The target was a PerC family transcriptional regulator from Phytobacter diazotrophicus.

Target sequence: MSLIHEVLKYIEAHPGTSAADLRQVFHRVPRTVVQRAAYRLYESEFTTREMIKGQYCYFAAKPYPETGGMPLDEITRSRGLVRKAQELQSKGLYLRAATMWLEAFDVSRLTEERAYCLEQRLKCLASRAYSACGERVYDLPGRFVG

Starting binder sequence: SLAILLKLRKRFYSLQEEAESFFKELKKEVGESDIKKVEKIEDKVDNKLEIALHKVEDKIREELQ

The predicted pose of the binder on its target:
Amino acid sequence: MSLIHEVLKYIEAHPGTSAADLRQVFHRVPRTVVQRAAYRLYESEFTTREMIKGQYCYFAAKPYPETGGMPLDEITRSRGLVRKAQELQSKGLYLRAATMWLEAFDVSRLTEERAYCLEQRLKCLASRAYSACGERVYDLPGRFVG
Amino acid sequence: SLAILLKLRKRFYSLQEEAESFFKELKKEVGESDIKKVEKIEDKVDNKLEIALHKVEDKIREELQ
Repeated sequence: MSLIHEVLKYIEAHPGTSAADLRQVFHRVPRTVVQRAAYRLYESEFTTREMIKGQYCYFAAKPYPETGGMPLDEITRSRGLVRKAQELQSKGLYLRAATMWLEAFDVSRLTEERAYCLEQRLKCLASRAYSACGERVYDLPGRFVG
Repeated sequence: SLAILLKLRKRFYSLQEEAESFFKELKKEVGESDIKKVEKIEDKVDNKLEIALHKVEDKIREELQ
């Protein structure tokens, strides 16, 4: 069972769980990972959040799919696409990498991953495409690559 | 801009890691009665960093919509 699913189950059992409670309950995991899971659940509308006494507290809003849910499948697929894009980019295949970054962005439901994909795509598009092997350089100032 | 927001988020993640390490080391150096005082301060720091990260994440999501 994934951490994000464990966090949701805890919130379902304990409505109004504070961010401090989550950090304590899931102390076995780095605090940044716990915080990201809580934000992802809120962003995906599995929870709502309220600012209570200076900290976020969470309430369950909708059930999480028990098996192979869309978010988990999307996460696995998008991470595979990210790895492929990074590999292409490291080899200097910038146009192919940019396409793969866009595909990863389209599949991803993770705000951090989506933002990273767009950043990397922009870097790839700004880089010069290699010429040999039939790749054409689209170096039109300002933006004409669509 | 999105680029600034992404840099800011990365900075806050680094601050979370640095704070966790700092308080872990500080708690090794203080006596038992002071550990609870240090933990109260640590809680406040953790909460402020988390709130800041939520705000940055909200704005990043808005820029991607």

All structures and binding effects below were computed, not measured, and may be mistaken.

Trial 1 made the binder replacements E20K, L53A, I60V and L64V. E20 had rested against target R31, L53 against Q35 and L64 against R114, A115 and L118, while I60 grazed T111. Predicted affinity fell sharply. No reliable pose emerged, perhaps because lysine faced an arginine while the smaller side chains covered less surface.

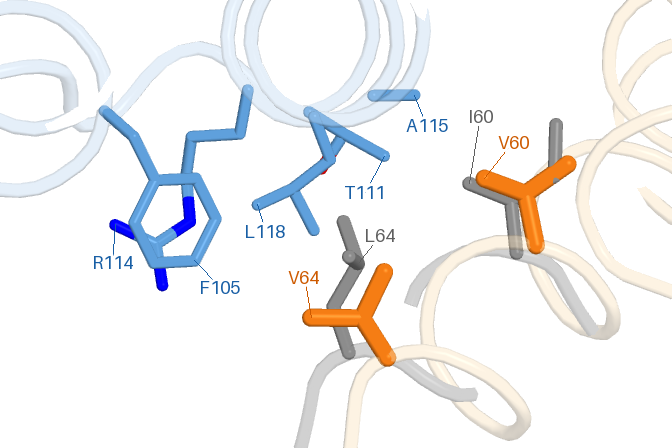
Binder L64V and I60V near target T111, R114, A115 and L118, with old side chains gray, new ones orange and target residues blue. Only one of the repeated predictions is pictured each time, with dashes for its possible hydrogen bonds; only those that persist from model to model count as bonds in the text.

Trial 2 combined R9L, Y13E, E50N and R61K. R9 had brushed target T111 and E112, Y13 lay against R36, E50 paired with R23 and touched Q35, and R61 met E43. A large fall in predicted affinity followed. The binder could not be placed confidently; removing an aromatic ring and a salt bridge may both have mattered.

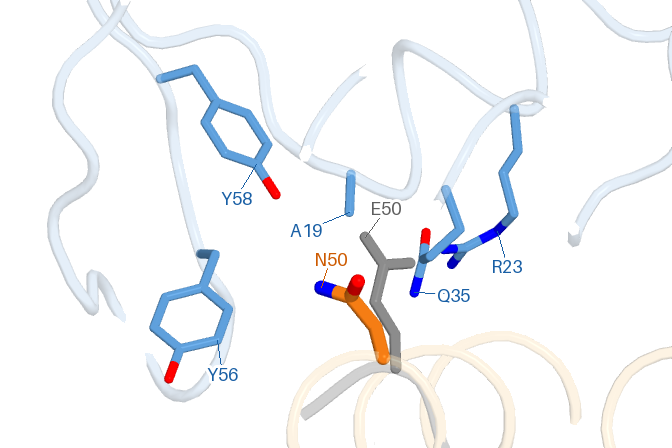
Binder E50N near target R23, Q35, Y56 and Y58.

Trial 3 tested Y13P alone, replacing the tyrosine that lay against target R36. Predicted affinity dropped steeply. The pose became uncertain, plausibly because proline both removed the ring and broke backbone hydrogen bonding in the first helix.

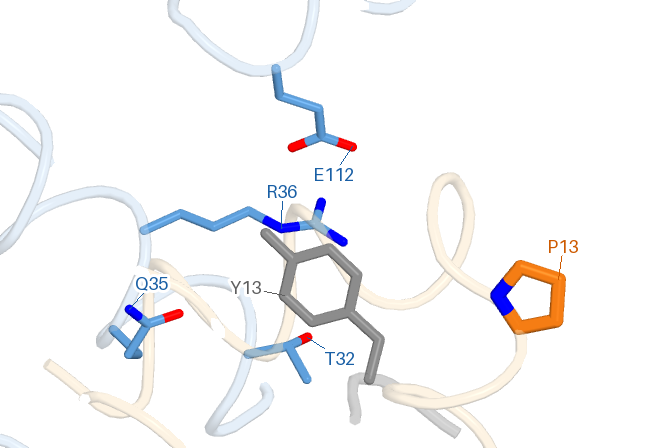
Binder Y13P near target T32, Q35, R36 and E112.

Trial 4 introduced R9E, D43E, D46E and I60K. R9 had grazed target T111 and E112, D43 grazed R23, and I60 grazed T111; D46 touched R23 and formed a salt bridge with R31. Predicted affinity fell far. Binder E43 reached target A20 and E46 kept the R31 bridge, but E9 and K60 found no lasting partner. The binder shifted, gaining hydrogen bonds to target Q35 and R23 but losing those to G54 and Y58, apparently a poor exchange.

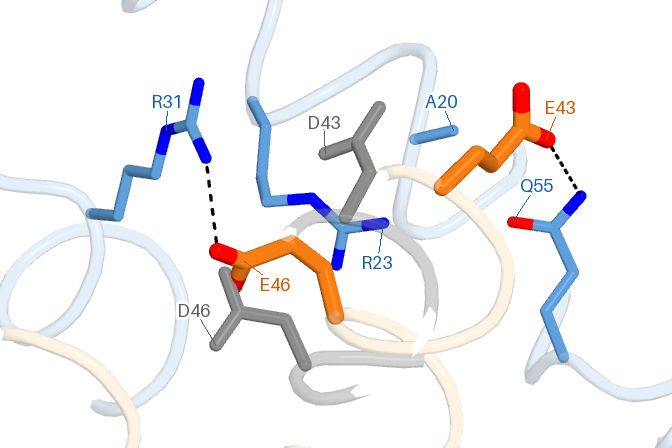
Binder D46E and D43E near target A20, R23, R31 and Q55.

Trial 5 made only L53K, where leucine had leaned on target Q35. The result was much lower predicted affinity. No dependable pose remained; in this setting, the new positive charge may have sat badly near target R36.

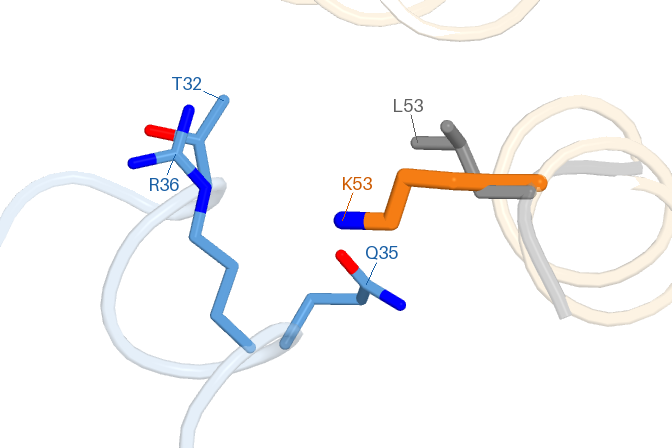
Binder L53K near target T32, Q35 and R36.

Trial 6 grouped Q16E, S33K, E42Q and H54D. Q16 had touched target T32, S33 had no regular partner, and E42 paired with R31. H54 nestled among target Y39, Y56 and Y58, hydrogen bonding to R49 and Y58. Predicted affinity fell heavily. The pose was unresolved, possibly from losing both the salt bridge and a ring suited to those tyrosines.

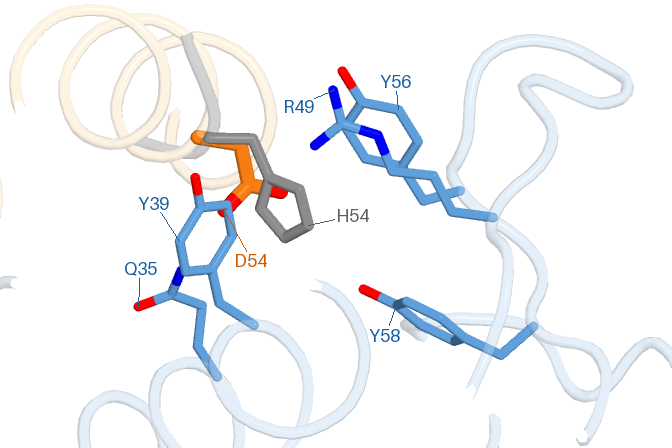
Binder H54D near target Y39, R49, Y56 and Y58.

Trial 7 brought together L6F, R9F, E17D and L53K. L6 had touched target A115, R9 grazed T111 and E112, E17 had no consistent contact, and L53 met Q35. Predicted affinity rose greatly, and this variant became the parent sequence. In a shifted pose, F6 lay against target F105, T111, R114, A115 and L118, and F9 against Y39, T111 and E112. D17 formed a salt bridge with target R36, while K53 leaned on Y39 despite the like charge of R36 nearby. Binder K10 gained a bridge to target E119 and Y13 gained hydrogen bonds to R36 and R40, although some packing at T32, R31 and R23 was lost. Broader coverage by the rings probably helped, but no replacement could be credited separately. The contrast with trial 5 suggested that the effect of K53 depended on its surroundings.

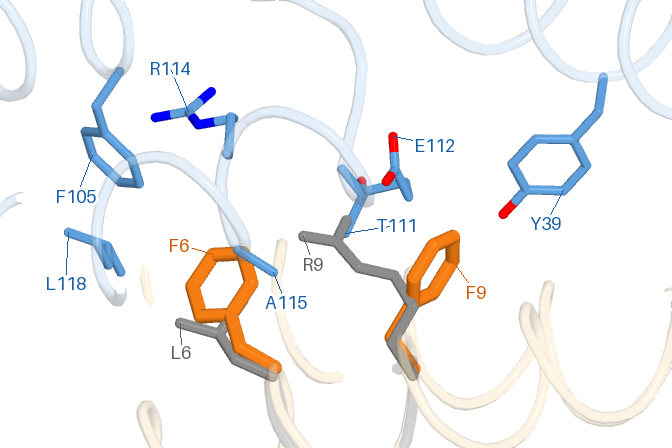
Binder L6F and R9F near target Y39, F105, T111, E112, R114, A115 and L118.

Trial 8 changed the new parent sequence by E42I. The glutamate had lain along target R31 and formed a salt bridge with it. Predicted affinity fell sharply. There was no convincing pose, suggesting that nonpolar contact could not substitute for the charge pair.

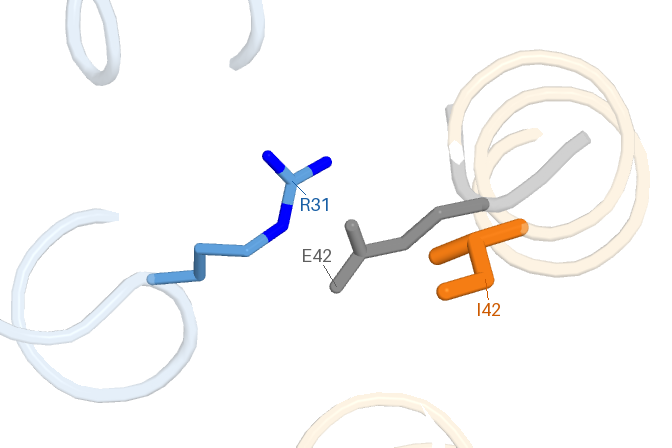
Binder E42I near target R31.

Trial 9 made F6Y, F9L, Y13L and D58E. F6 had covered the target patch around F105 and A115, and F9 touched Y39, T111 and E112. Y13 hydrogen bonded to target R36 and R40, and D58 paired with R49. This brought a steep fall in predicted affinity. The binder's placement was uncertain; the leucines lacked flat aromatic faces, and the hydroxyl of Y6 may have suited its largely nonpolar site poorly.

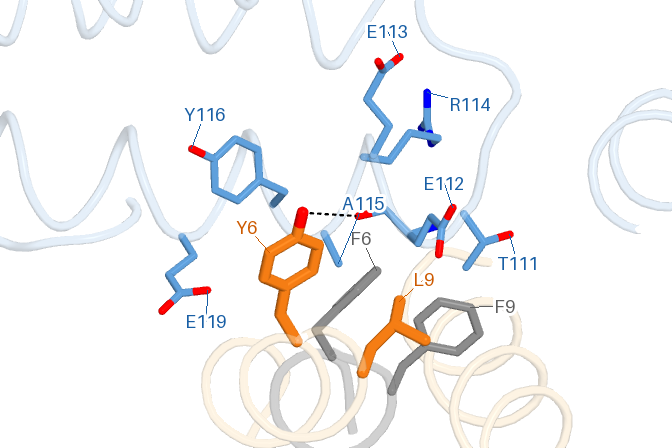
Binder F6Y and F9L near target T111, E112, R114, A115 and E119.

Trial 10 tried F6H, Y13F, N47W and E57Y. F6 had occupied the target's F105 patch, while hydrogen bonds linked Y13 to target R36 and R40, N47 to the G54 backbone, and E57 to Y39 and T111. Predicted affinity was far lower. No pose was trustworthy, possibly because polar links were removed while position 6 became more polar.

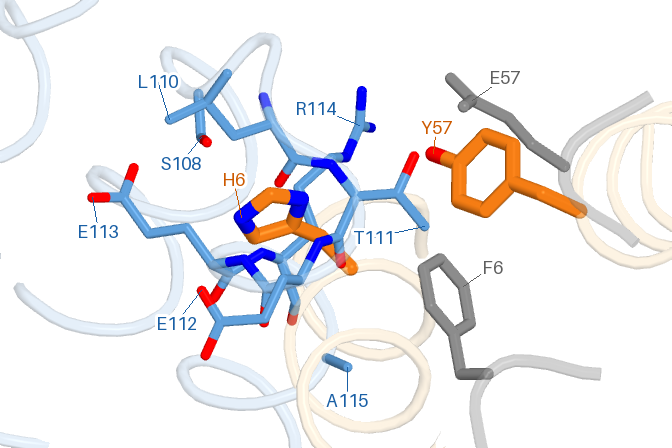
Binder F6H and E57Y near target T111, E112, R114 and A115.

Trial 11 combined F6K, Q16E, E20G and H54S. F6 had covered the target's F105 patch, Q16 grazed T32, Q35 and R36, and E20 hydrogen bonded to T32 and the R31 backbone. H54 sat among target Y39, Y42 and Y56, bonding to R49 and Y58. Predicted affinity fell substantially. In a shifted pose, K6 and G20 made no persistent contact, and S54 kept only target R49 and Y56. Binder F9 left target T111 and E112, and K10 lost E119. These losses seemed to outweigh the gains, which included E16 bonding to target Q35 and pairing with R36.

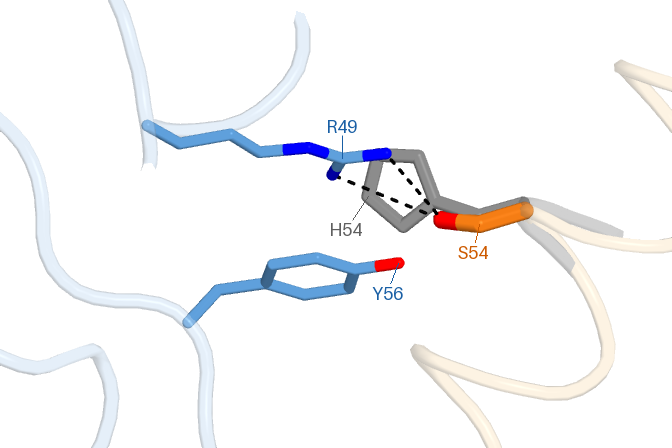
Binder H54S near target R49 and Y56.

Trial 12 tested E29K, at a binder position with no regular target contact. Predicted affinity dropped a long way. No reliable pose was found, and the contacts did not explain why.

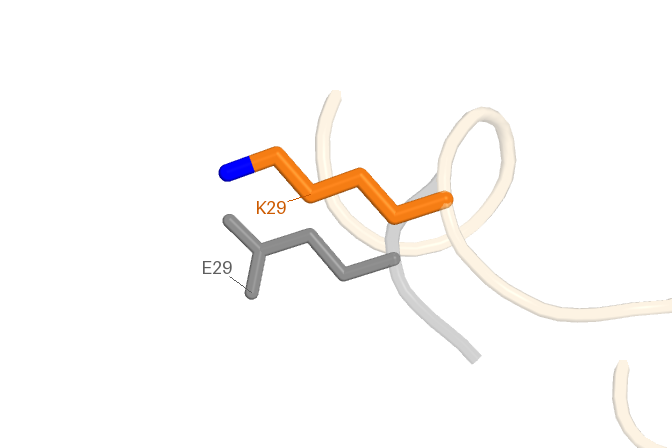
Binder E29K, with no target residue close enough to draw.

Trial 13 made D17P, replacing an aspartate paired with target R36. A large fall in predicted affinity resulted. The pose was uncertain, probably because proline removed the charge and disturbed the first helix.

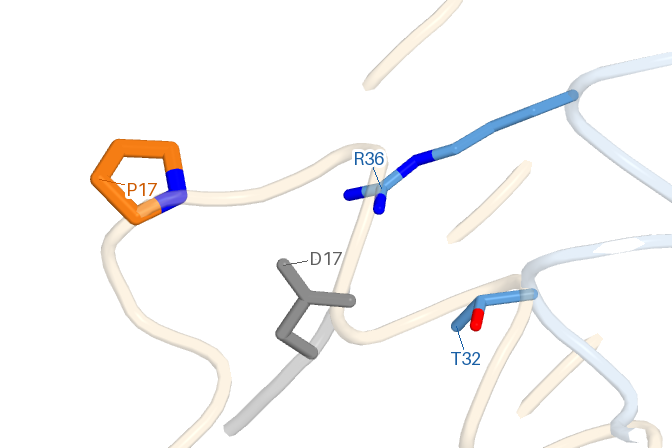
Binder D17P near target T32 and R36.

Trial 14 introduced Q16D, H54Y, R61D and L64S. H54 had sat among the target's tyrosines, bonding to R49 and Y58. The others made only light contact: Q16 with target T32, Q35 and R36, R61 with Y42 and E43, and L64 with R114. Predicted affinity fell steeply. No clear pose emerged; Y54 may have been too large, and D61 may have repelled target E43.

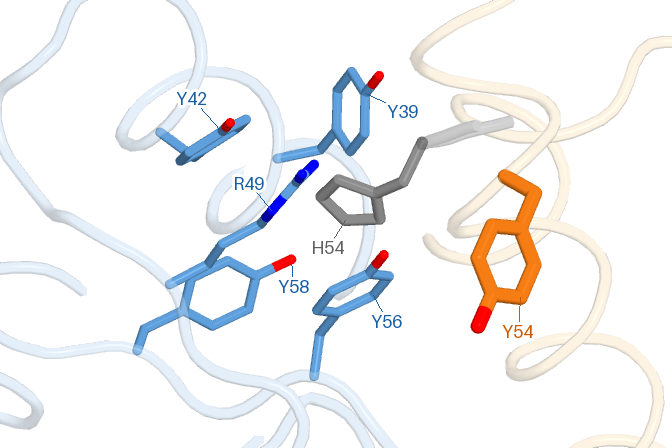
Binder H54Y near target Y39, Y42, R49, Y56 and Y58.

Trial 15 grouped F9L, K10Y, H54M and D58Y. F9 and H54 had flanked target Y39, while K10 paired with E119 and D58 with R49. Again predicted affinity fell far. The binder had no settled placement, plausibly because ring contacts and salt bridges disappeared together.

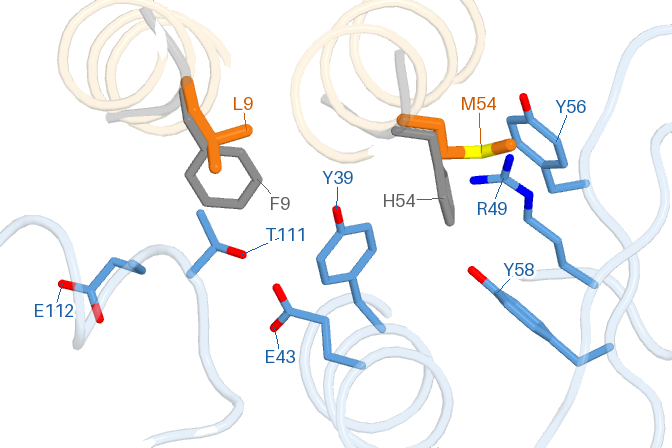
Binder H54M and F9L near target Y39, R49, Y56, Y58, T111 and E112.

Trial 16 tested E42W, at the glutamate paired with target R31. Predicted affinity went down sharply. No pose was dependable. Tryptophan can stack against arginine, but together with E42I this result suggested that the site needed a negative charge.

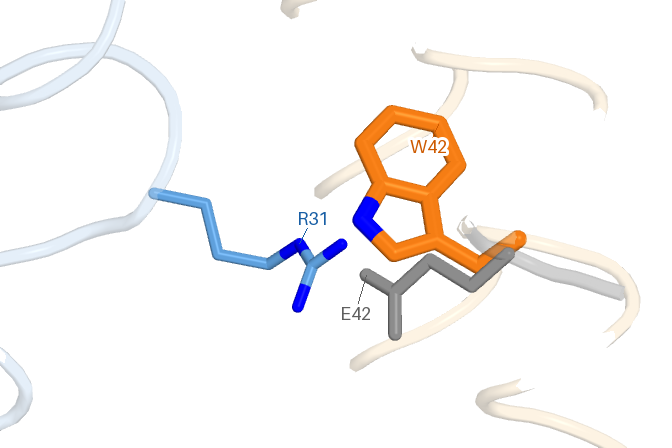
Binder E42W near target R31.

Trial 17 made F9Q, K10H, Q16T and D46Y. F9 had touched target Y39, T111 and E112, K10 paired with E119, Q16 brushed T32, Q35 and R36, and D46 paired with R31. The variant had much lower predicted affinity. Its pose was unresolved, perhaps because charge pairs were removed on both helices along with the ring at position 9.

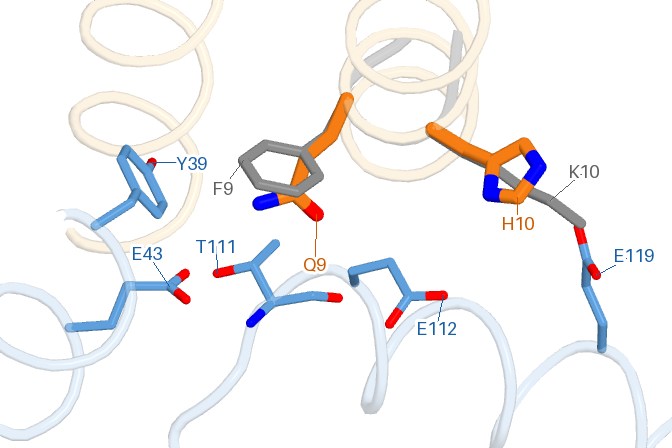
Binder F9Q and K10H near target Y39, T111, E112 and E119.

Trial 18 combined F6L, Q16E, E50F and R61K. F6 had covered the target's F105 patch; Q16 grazed T32, Q35 and R36, E50 grazed Q35, Y39 and Y58, and R61 grazed Y42 and E43. Predicted affinity fell markedly. E16 paired with target R36 and F50 lay against A19, Q35, Y39 and Y58, while K61 only brushed Y42. L6 merely skimmed target E119, and Y13 lost its bond to R40. Vacating the F105 patch probably cost more than the new contacts returned.

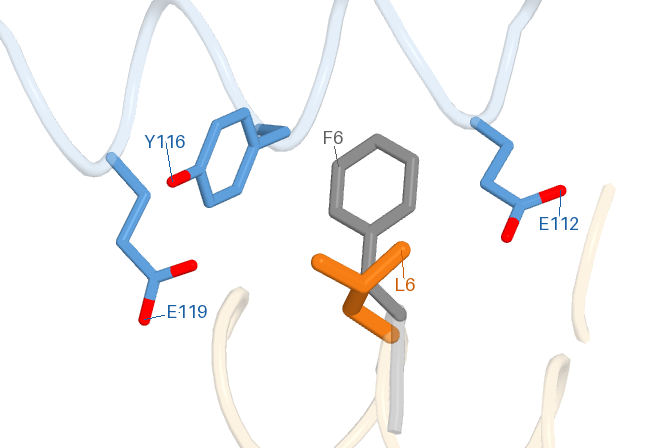
Binder F6L near target E112, Y116 and E119.

Trial 19 made Q16E alone, where glutamine had lightly touched target T32, Q35 and R36. Predicted affinity rose, and the replacement was kept. E16 formed a salt bridge with target R36, and binder K53 gained a backbone hydrogen bond with target Y39. The added charge pair was the likely reason, and companion replacements had probably masked its benefit in trials 11 and 18.

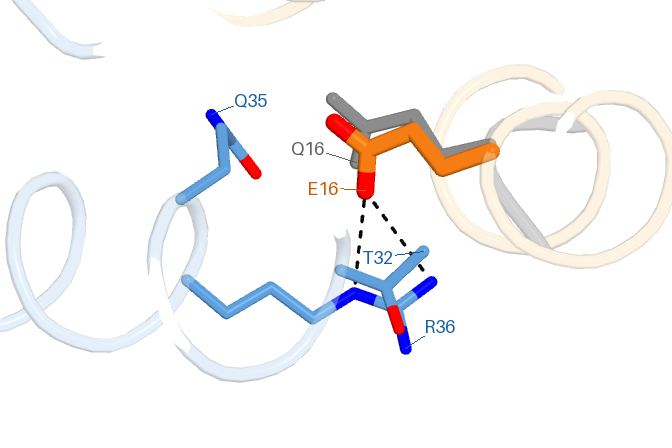
Binder Q16E near target T32, Q35 and R36.

This last variant was the best overall, carrying L6F, R9F, Q16E, E17D and L53K. Its modelled interface was confident, and its predicted affinity was far above that of the starting binder.

Final binder sequence: SLAILFKLFKRFYSLEDEAESFFKELKKEVGESDIKKVEKIEDKVDNKLEIAKHKVEDKIREELQ

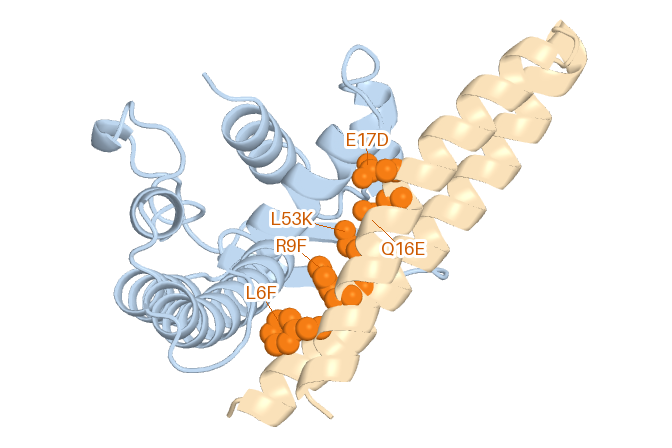
The final complex, with the target pale blue, the binder pale orange and side chains that differ from the start as orange spheres.

The predictions favored a binder with aromatic rings on the target's exposed nonpolar surfaces and acids facing its arginines. On the first helix, that meant phenylalanine at position 6 for target F105, A115 and L118, phenylalanine at 9 for Y39 and T111, and tyrosine at 13 for R36 and R40. Binder E16 and D17 complemented target R36, E20 bonded to T32, and K10 paired with E119.

On the second helix, binder E42, D43 and D46 gathered around target R31, and D58 paired with R49. Binder H54 offered a compact, hydrogen-bonding ring to the target's tyrosine cluster, supported by I51 against target M51 and Y56, N47 at the G54 backbone, and E57 at Y39 and T111.

Single replacements gave the clearest support for acids at binder positions 16 and 42; the preferences at 6, 9 and 54 rested on grouped replacements. The predictions argued against proline within the first helix, nonpolar residues at 42, smaller or more polar residues at 6 and 9, and exchanging H54. They also disfavored E29K, even though that position lay away from the interface.